The target is an AraC family ligand binding domain-containing protein from Mycobacterium tuberculosis.

Target sequence: MSENSHHRLATTSLTLPPGARIERHRHPSHQIVYPSAGAVSVTTHAGTWITPVNRAIWIPAGCWHQHKFHGHTQFHGVALDPQRYRGGPATPTVLAVNPLMRELIIACSVSYTHL

Starting nanobody, numbered sequentially rather than by an antibody scheme: QVQLQESGGGLVQAGGSLRLSCAASGNIDDRDEIGWYRQAPGKEREFVAGIKRSGGTEYADSVKGRFTISRDNAKNTVYLQMNSLKPEDTAVYYCAVRERNRWLGVYIYYYWGQGTQVTVSS

Co-folded model of the target and the binder:
Amino acid sequence: MSENSHHRLATTSLTLPPGARIERHRHPSHQIVYPSAGAVSVTTHAGTWITPVNRAIWIPAGCWHQHKFHGHTQFHGVALDPQRYRGGPATPTVLAVNPLMRELIIACSVSYTHL
Amino acid sequence: QVQLQESGGGLVQAGGSLRLSCAASGNIDDRDEIGWYRQAPGKEREFVAGIKRSGGTEYADSVKGRFTISRDNAKNTVYLQMNSLKPEDTAVYYCAVRERNRWLGVYIYYYWGQGTQVTVSS
């Protein structure tokens, strides 16, 4: 199982204007979505969540979801391989983001955006 | 910022034609696509047609052969010529600027117009 040992683009950072949307989709990876500025709406089968700058949302692998952006948003996405990162929530879950975690998410996602 | 303004909607009988216009103000990135989308009552917004800066076009299967998308770069305007209209084409038509995101593998829609109503009577 060495095929994915050099996977790239595990994170992303996007600047989005008000009213931007990402259409319904899913991934084989777990995803953490965090707005370092603005707010993001995440809709799943389990409901709709609006996450401000002190919150993130965990989206389990395979979960259909879509995003809407309210105001100017700095969107950060982190993808996690379920085979390497086990034990996360089985359903979409809001996470608290303290100042240290905020800075770590931003630093990791900005560093990899241009790969 | 980019603002998009649709025009040309209205009421038309089945078999008729309409031409929609999408006028863009502001700077649109050359790599972005401009497209037409529609949303019927109680349904999801769906892709209709798109045009790349290179001139390449794409159509949804339901409109291929009946609708033609074109652009006038001097006027920064994209057109949708809709022929042989059917009652099923009744919807609010929106234009949008989109980009395919490599990380997500899907499109991100950055700007949307306000929409123009198209109603096709039987």
């Amino acid at each position: 199982m060495s095929e994915n040992s050099h996977h790239r683009l595990a994170t992303t950072s996007l600047t989005l204007p008000p009213g931007a949307r990402i259409e319904r989709h899913r991934h084989p990876s777990h995803q953490i979505v965090y707005p370092s500025a603005g707010a993001v709406s995440v809709t799943t089968h389990a409901g709709t969540w609006i996450t401000p700058v002190n919150r993130a949302i965990w989206i389990p692998a395979g979960c259909w979801h879509q995003h809407k952006f309210h105001g100017h948003t700095q969107f950060h996405g982190v993808a996690l391989d379920p085979q390497r990162y086990r034990g996360g929530p089985a359903t979409p879950t809001v996470l608290a983001v303290n100042p240290l975690m905020r800075e770590l998410i931003i630093a990791c996602s900005v560093s990899y955006t241009h790969l | 910022q980019v603002q998009l303004q649709e025009s040309g909607g209205g009421l038309v009988q089945a078999g008729g034609s309409l031409r929609l216009s999408c006028a863009a103000s502001g700077n649109i990135d050359d790599r972005d696509e401009i497209g037409w989308y529609r949303q019927a009552p109680g349904k999801e917004r769906e892709f209709v047609a798109g045009i790349k800066r290179s001139g390449g076009t794409e159509y949804a299967d339901s409109v291929k052969g009946r609708f033609t998308i074109s652009r006038d770069n001097a006027k920064n305007t994209v057109y949708l010529q809709m022929n042989s209209l059917k009652p099923e084409d009744t919807a609010v038509y929106y234009c949008a600027v989109r980009e395919r995101n490599r990380w997500l593998g899907v499109y991100i829609y950055y700007y949307w117009g306000q929409g123009t109503q198209v109603t096709v009577s039987s």

All structures here are computed models, and the binding outcomes drawn from them are predictions, not measurements.

The first variant carries Asn101Asp, Arg102Met and Tyr107His in the binder's CDR3 loop. Asn101 grazes target Leu14, Arg102 has no lasting contact, and Tyr107 brushes target Arg21, Ile22 and Glu23. Is predicted binding gained or reduced?

Result: Greatly reduced, and the starting design remains the current lead. The variant has no reliable modeled pose, and the faint original contacts do not explain why.

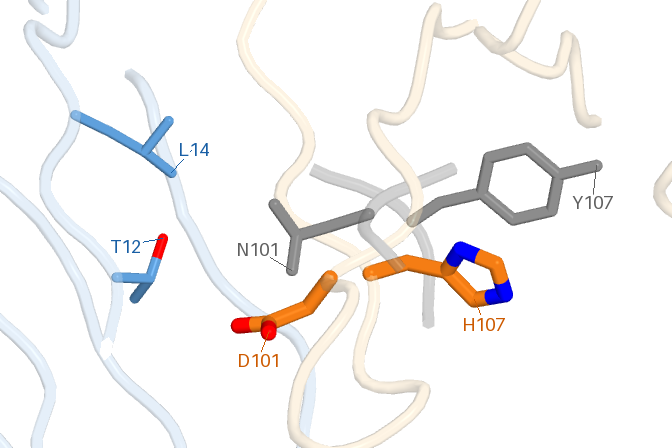
Tyr107His and Asn101Asp with target Thr12 and Leu14, showing old side chains in gray, new ones in orange and target residues in blue. The close-ups each come from a single predicted structure, whose polar contacts are dashed; the text counts only contacts that most of the models share.

Trp103Asp replaces a bulky CDR3 residue that hydrogen-bonds to the backbone of target Leu9 and lies against target residues 9 to 12, Gln31 and residues 77 to 79. In which direction does predicted affinity move?

Result: Upward, making this the current lead. Asp103 forms a backbone-to-backbone hydrogen bond with target Ala10 and also hydrogen-bonds to Thr12. Binder Leu104 moves from target Ile22 to Thr12, and binder Tyr107 settles against target Glu23. A small polar side chain probably lets the loop approach closely enough to pair backbones.

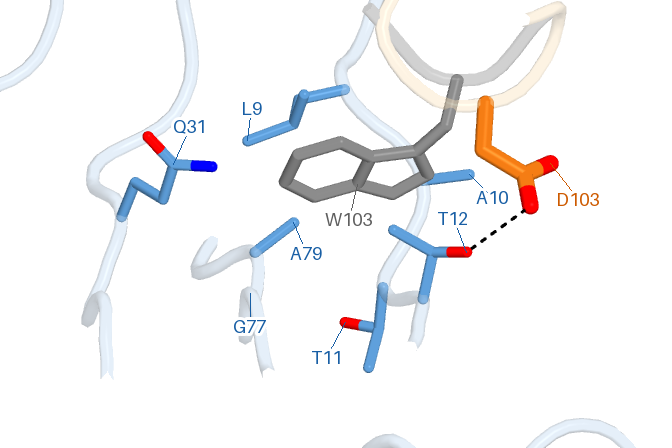
Trp103Asp with target Leu9 to Thr12, Gln31, Gly77 and Ala79.

Ile108Val shortens a CDR3 side chain resting on target Ile22. Does it leave predicted binding unchanged?

Result: Yes, essentially, and the current lead is kept. Valine still reaches target Ile22, so the extra methyl group appears dispensable.

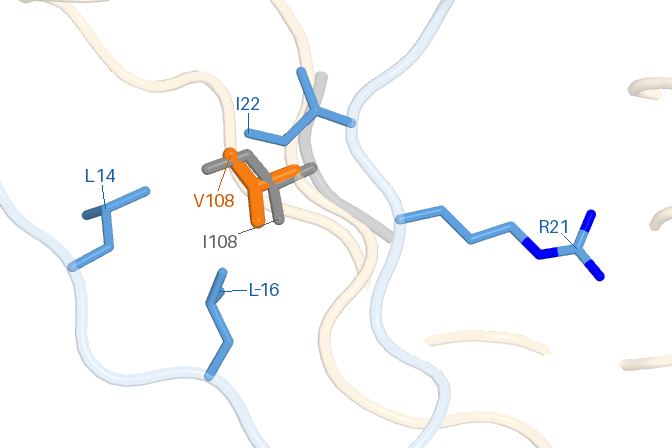
Ile108Val with target Leu14, Leu16, Arg21 and Ile22.

Gly105Asn, Tyr109His and Tyr110Gly come together in CDR3. Gly105 skims target Asn4, Tyr109 pairs backbones with target Arg21, and Tyr110 covers target Leu16 and Pro17. Does this variant represent a predicted improvement?

Result: No, a large regression, and it is discarded. His109 keeps the backbone bond, but Gly110 only grazes target Pro17 and Ala20, and binder Asp103 loses target Ala10. Uncovering the nonpolar Leu16 and Pro17 patch is a plausible cost, though no mutation is tested alone.

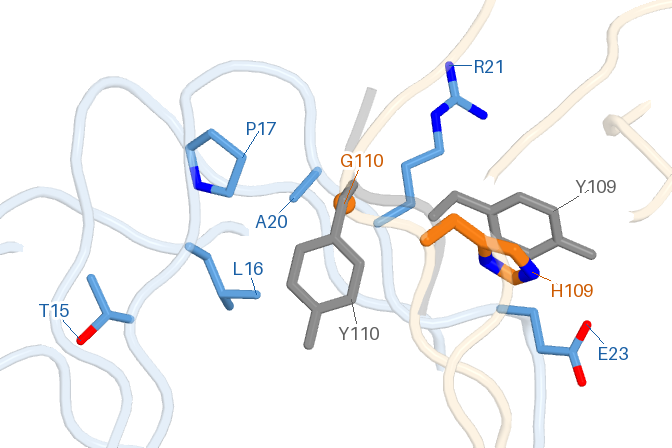
Tyr109His and Tyr110Gly with target Leu16, Pro17, Ala20, Arg21 and Glu23.

Val106Asp and Tyr111Ile alter two CDR3 contacts: Val106 sits against target Glu23 and His25, and Tyr111 against target Pro17. Do they make the nanobody a weaker binder in the model?

Result: Yes, much weaker, so neither is kept. No dependable pose emerges. Aspartate might be repelled by target Glu23, and isoleucine lacks a flat ring to lay against proline, so either could contribute.

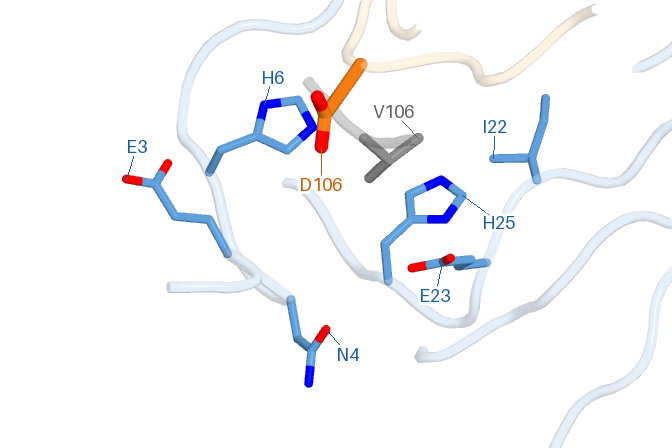
Val106Asp with target Ile22, Glu23 and His25.

Asn101Ser and Tyr109Met change a CDR3 residue that just reaches target Leu14 and one whose backbone bonds to target Arg21. Would they be a step backward for predicted binding?

Result: No, a step forward, and this becomes the current lead. Ser101 makes no stable contact, while Met109 keeps the backbone bond and lies along target Arg21 and Glu23. Binder Leu104 regains target Ile22, and the framework joins in: binder Arg45 meets target Arg21, and binder Trp112 hydrogen-bonds to the backbone of target Gly19. A slimmer residue at 109 may let the framework approach, although the two mutations are not separated.

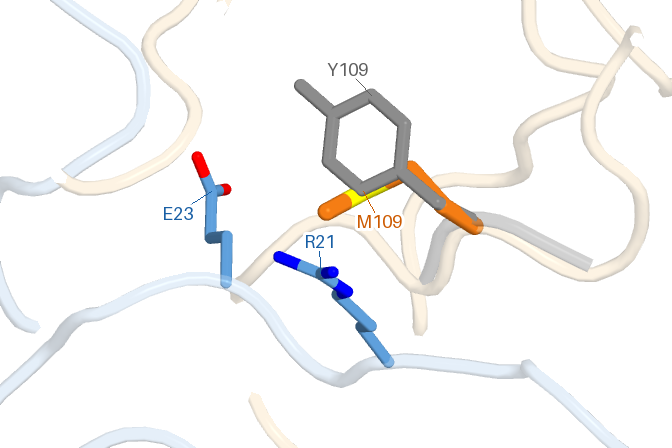
Tyr109Met with target Arg21 and Glu23.

Tyr107Asp, Met109Ile and Tyr111His all fall in CDR3. Tyr107 rests on target Glu23 and makes two backbone hydrogen bonds to it, Met109 lies along target Arg21 and Glu23, and Tyr111 touches target Pro17. Is modeled binding gained or reduced?

Result: Reduced, so the current lead stands. Backbone pairing survives and His111 still meets target Pro17, but Ile109 no longer leans on target Glu23, and binder Arg45, Asp103 and Leu104 each lose a packing contact. Placing Asp107 beside the like-charged Glu23 may be part of the cost.

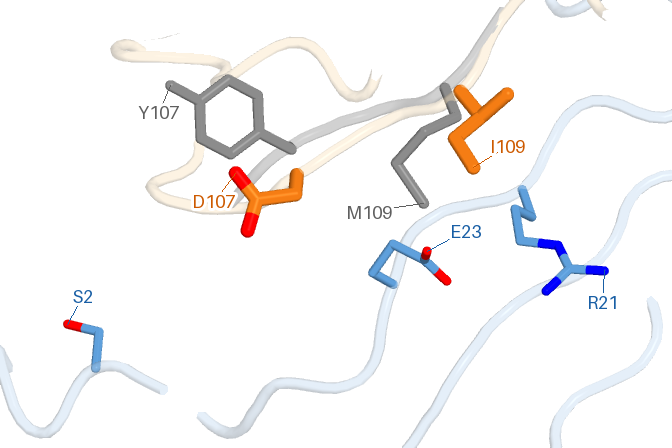
Tyr107Asp and Met109Ile with target Arg21 and Glu23.

Arg100Leu, Tyr107Trp and Ile108Pro reshape CDR3 where Arg100 brushes target Glu23, Tyr107 pairs backbones with it, and Ile108 contacts target Leu14 and Ile22. Which way does predicted affinity move?

Result: Sharply downward, and the variant is dropped. The binder docks differently, with Leu100 on target Ile22, Pro108 on target Leu14, Leu16 and Ile22, and Trp107 against target Thr12, Gln31, Phe75 and residues 77 to 79. This nonpolar contact apparently cannot replace the original arrangement, including the pairing of binder 107 with target Glu23.

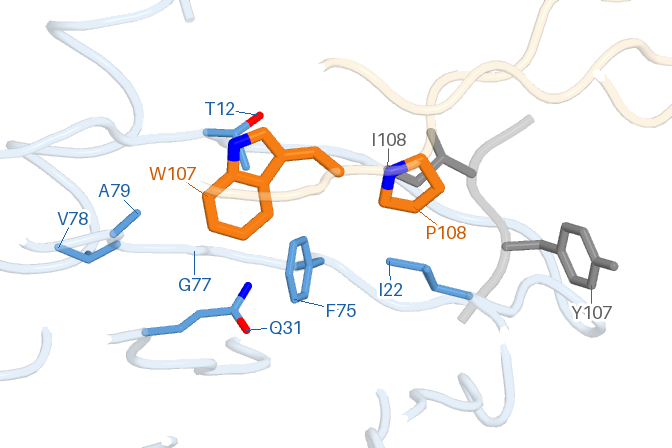
Tyr107Trp and Ile108Pro with target Thr12, Ile22, Gln31 and Phe75, the earlier binder overlaid on the variant's pose.

Tyr107Leu and Tyr110Ser replace two CDR3 rings, the first on target Glu23 and the second on target Leu16 and Pro17. Do they leave predicted binding unchanged?

Result: No, it falls steeply, and the current lead is retained. The binder slides: Ser110 now pairs backbones with target Arg21 and hydrogen-bonds to Glu23, Leu107 moves to target Ile22 and His25, and Asp103 leaves target Ala10. The rings may help hold the loop in register.

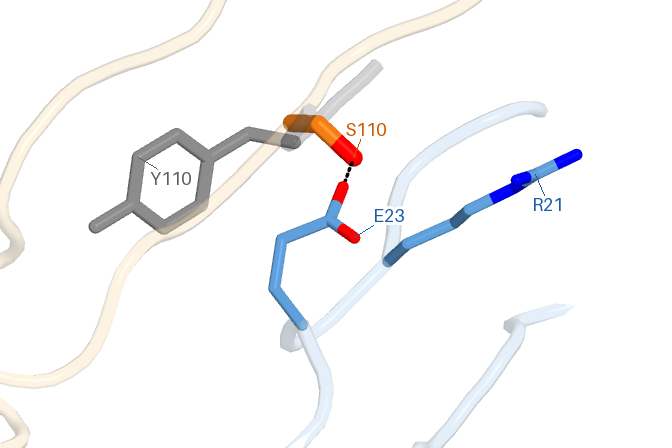
Tyr110Ser with target Arg21 and Glu23, the earlier binder overlaid on the variant's pose.

Gly105Ser, Tyr107Met and Ile108Tyr are combined in CDR3. Gly105 has no regular partner, Tyr107 bonds to target Glu23, and Ile108 sits on target Leu14 and Ile22. Does the model rate this variant an improvement?

Result: No, a severe regression, and none of it carries forward. Without a trustworthy pose the cause is uncertain, but tyrosine may be too large for the space at binder position 108.

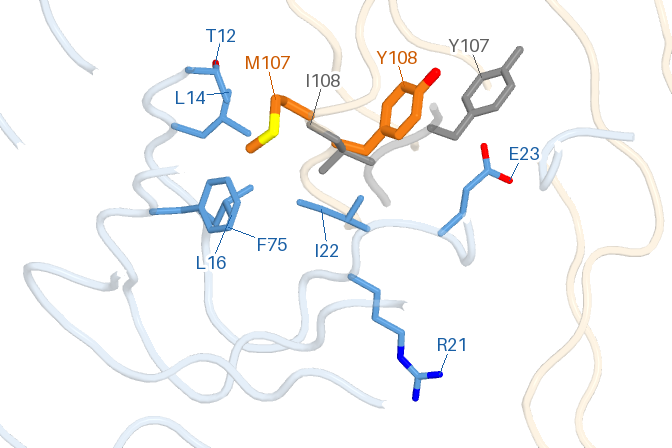
Tyr107Met and Ile108Tyr with target Leu14, Leu16, Ile22 and Glu23, the variant overlaid on the earlier design's pose.

Asp103Ser removes the charge from the CDR3 residue that pairs backbones with target Ala10 and hydrogen-bonds to Thr12. Is the nanobody predicted to become a weaker binder?

Result: No, binding is about the same, and the current lead keeps Asp103. Serine preserves both hydrogen bonds, though some nearby packing is lost. Small size and polarity seem to matter more here than charge.

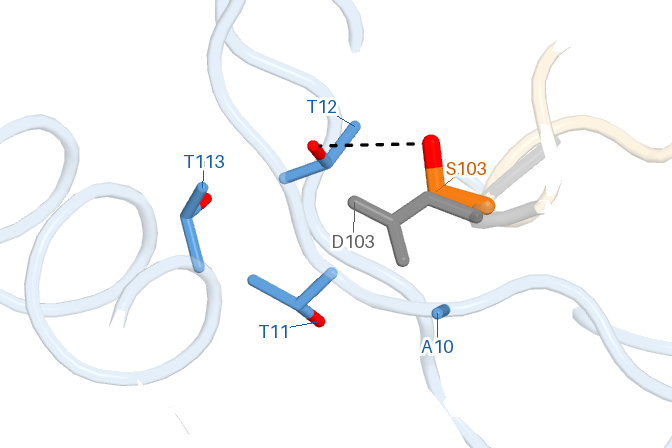
Asp103Ser with target Ala10, Thr11 and Thr12.

Tyr107Lys puts a positive charge in CDR3 where the tyrosine rests on and bonds to target Glu23. Would this be a step backward in the model?

Result: Yes, predicted binding worsens greatly, and the tyrosine stays. Lys107 keeps the backbone bonds but gains no salt bridge. The pose shifts, binder Asp103 loses target Ala10, and binder Leu104 loses target Ile22. This single mutation suggests that the tyrosine helps position the rest of the loop.

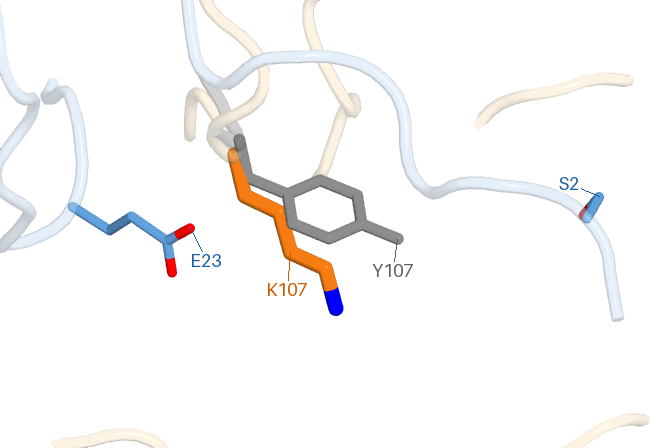
Tyr107Lys with target Ser2 and Glu23.

Leu104Pro changes a CDR3 residue nestled against target Leu9, Thr12 and Ile22. Is predicted binding gained or reduced?

Result: Heavily reduced, so the leucine is kept. The model finds no convincing pose. Proline has less reach and restricts the backbone, which could disturb the neighboring bond between binder Asp103 and target Ala10.

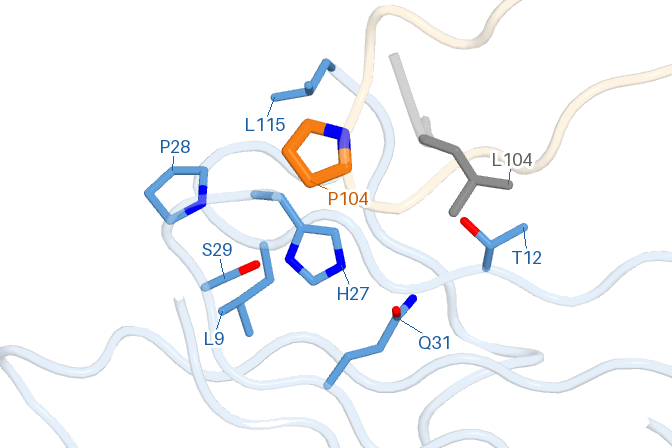
Leu104Pro with target Leu9, Thr12, His27 and Gln31.

Asp32Ala in CDR1 joins Ile108Val and Met109Thr in CDR3. Asp32 has no persistent contact, Ile108 touches target Leu14 and Ile22, and Met109 pairs backbones with target Arg21 while lying along it and Glu23. In which direction does computed affinity move?

Result: Upward, and all three pass into the new current lead. Ala32 makes no lasting contact, and Val108 keeps only target Ile22. Thr109 retains the backbone pairing and adds a hydrogen bond to the backbone of target Arg21. Binder framework residue Tyr37 gains a hydrogen bond to target Glu23, while binder Tyr107 loses one of its two. Since Val108 was neutral earlier, the threonine hydroxyl is a plausible contributor, but it is not isolated.

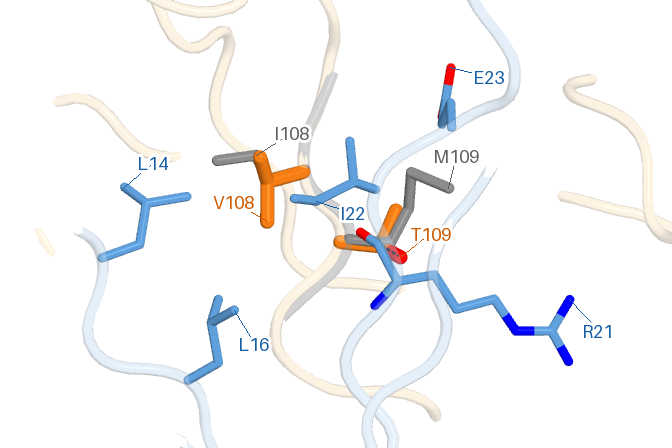
Ile108Val and Met109Thr with target Leu14, Leu16, Arg21, Ile22 and Glu23.

Leu104Phe, Thr109Ile and Tyr110Leu come together in CDR3. Leu104 contacts target Thr12 and Ile22, Thr109 bonds twice to target Arg21, and Tyr110 spans target Leu16 and Pro17. Do they leave modeled binding unchanged?

Result: No, it goes down, and the current lead holds. Phe104 additionally reaches target His25 and Phe75, but Ile109 lacks the hydroxyl bond, Leu110 misses target Leu16, and binder Asp103 loses target Ala10. These losses probably outweigh the added packing.

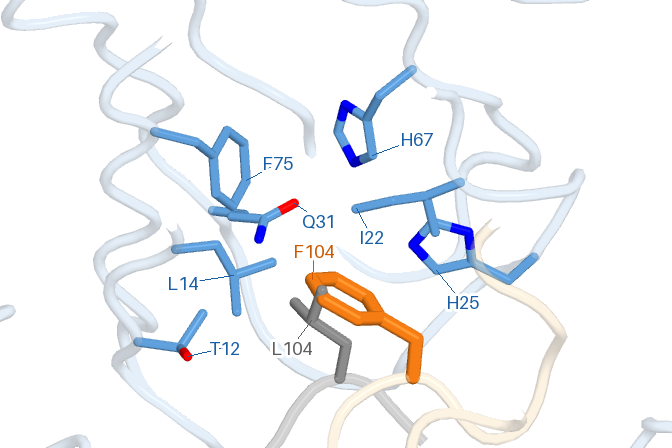
Leu104Phe with target Thr12, Ile22, His25 and Phe75.

Asp30Asn in CDR1 and Ser101Asn in CDR3 alter residues with no consistent target contact. Is this variant a predicted improvement?

Result: No, it is about equal, and neither mutation is adopted. Asn30 has no steady partner and Asn101 only skims target Leu14. Restoring Asn101 at no evident cost hints that position 109 mattered more in the earlier Asn101Ser and Tyr109Met pair.

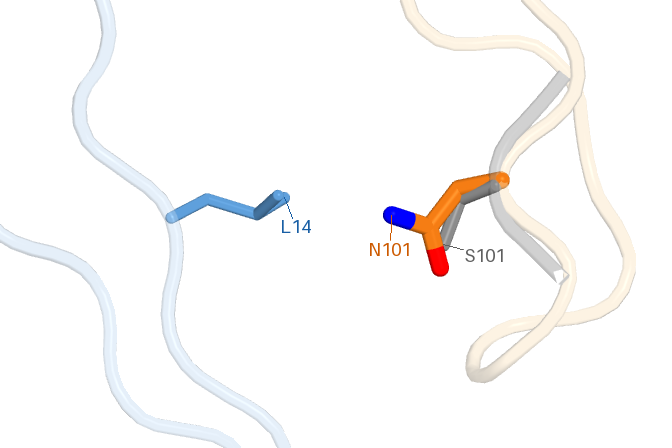
Ser101Asn with target Leu14.

Arg102Phe, Gly105Gln and Tyr107Gly change two CDR3 residues without stable contacts, plus the tyrosine on target Glu23. Do they make the nanobody a weaker binder in the prediction?

Result: Yes, far weaker, and the variant is set aside. Phe102 finds no partner, Gln105 touches target His7, and binder Arg98 gains a salt bridge to target Glu23. Gly107 keeps its backbone pairing but no longer packs on Glu23, while binder Thr109 loses its extra bond and Tyr110 leaves target Leu16. This again fits a positioning role for Tyr107, though the other mutations may contribute.

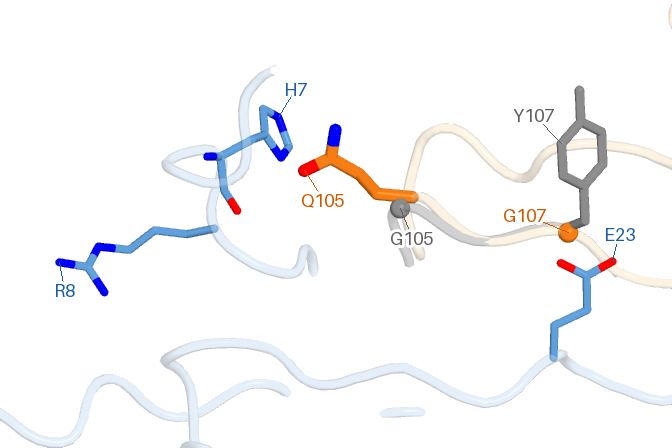
Tyr107Gly and Gly105Gln with target His7, Arg8 and Glu23.

The best design overall carries Asp32Ala, Asn101Ser, Trp103Asp, Ile108Val and Tyr109Thr. It is predicted to bind far better than the starting nanobody, with a confidently modeled interface.

Final sequence: QVQLQESGGGLVQAGGSLRLSCAASGNIDDRAEIGWYRQAPGKEREFVAGIKRSGGTEYADSVKGRFTISRDNAKNTVYLQMNSLKPEDTAVYYCAVRERSRDLGVYVTYYWGQGTQVTVSS

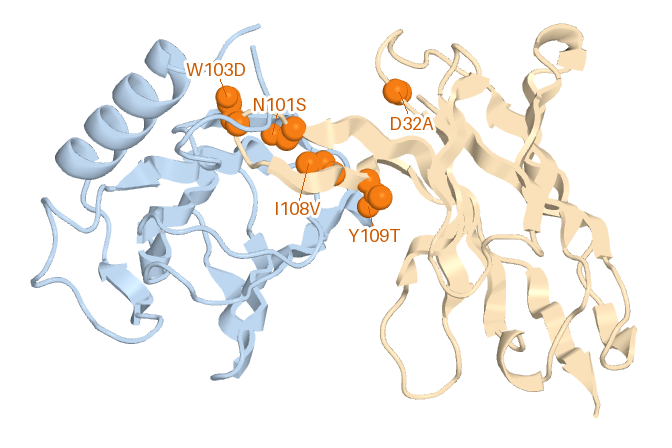
The final complex, with the target in pale blue, the binder in pale orange and side chains that differ from the start as orange spheres.

The predictions favor a CDR3 held by backbone pairing at three places: binder 103 with target Ala10, 107 with Glu23, and 109 with Arg21. Position 103 suits a small polar residue, aspartate or serine, that can also bond to target Thr12. At 109 the best design has threonine, whose hydroxyl can supply an extra bond. Binder Leu104 and valine or isoleucine at 108 cover target Ile22, Val106 meets target Glu23 and His25, and Tyr110 and Tyr111 cover the target's Leu16 and Pro17 patch. Framework residues Tyr37, Arg45 and Trp112 add support at target Glu23, Arg21 and Gly19.

The models favor keeping Tyr107, since every variant replacing it fares worse. They argue most directly against lysine at 107, proline at 104 and the original tryptophan at 103. Evidence from combined mutations also cautions against smaller residues at 110, acidic residues beside target Glu23, and proline or tyrosine at 108. Extra nonpolar contact is not favored when it costs the loop its backbone pairing.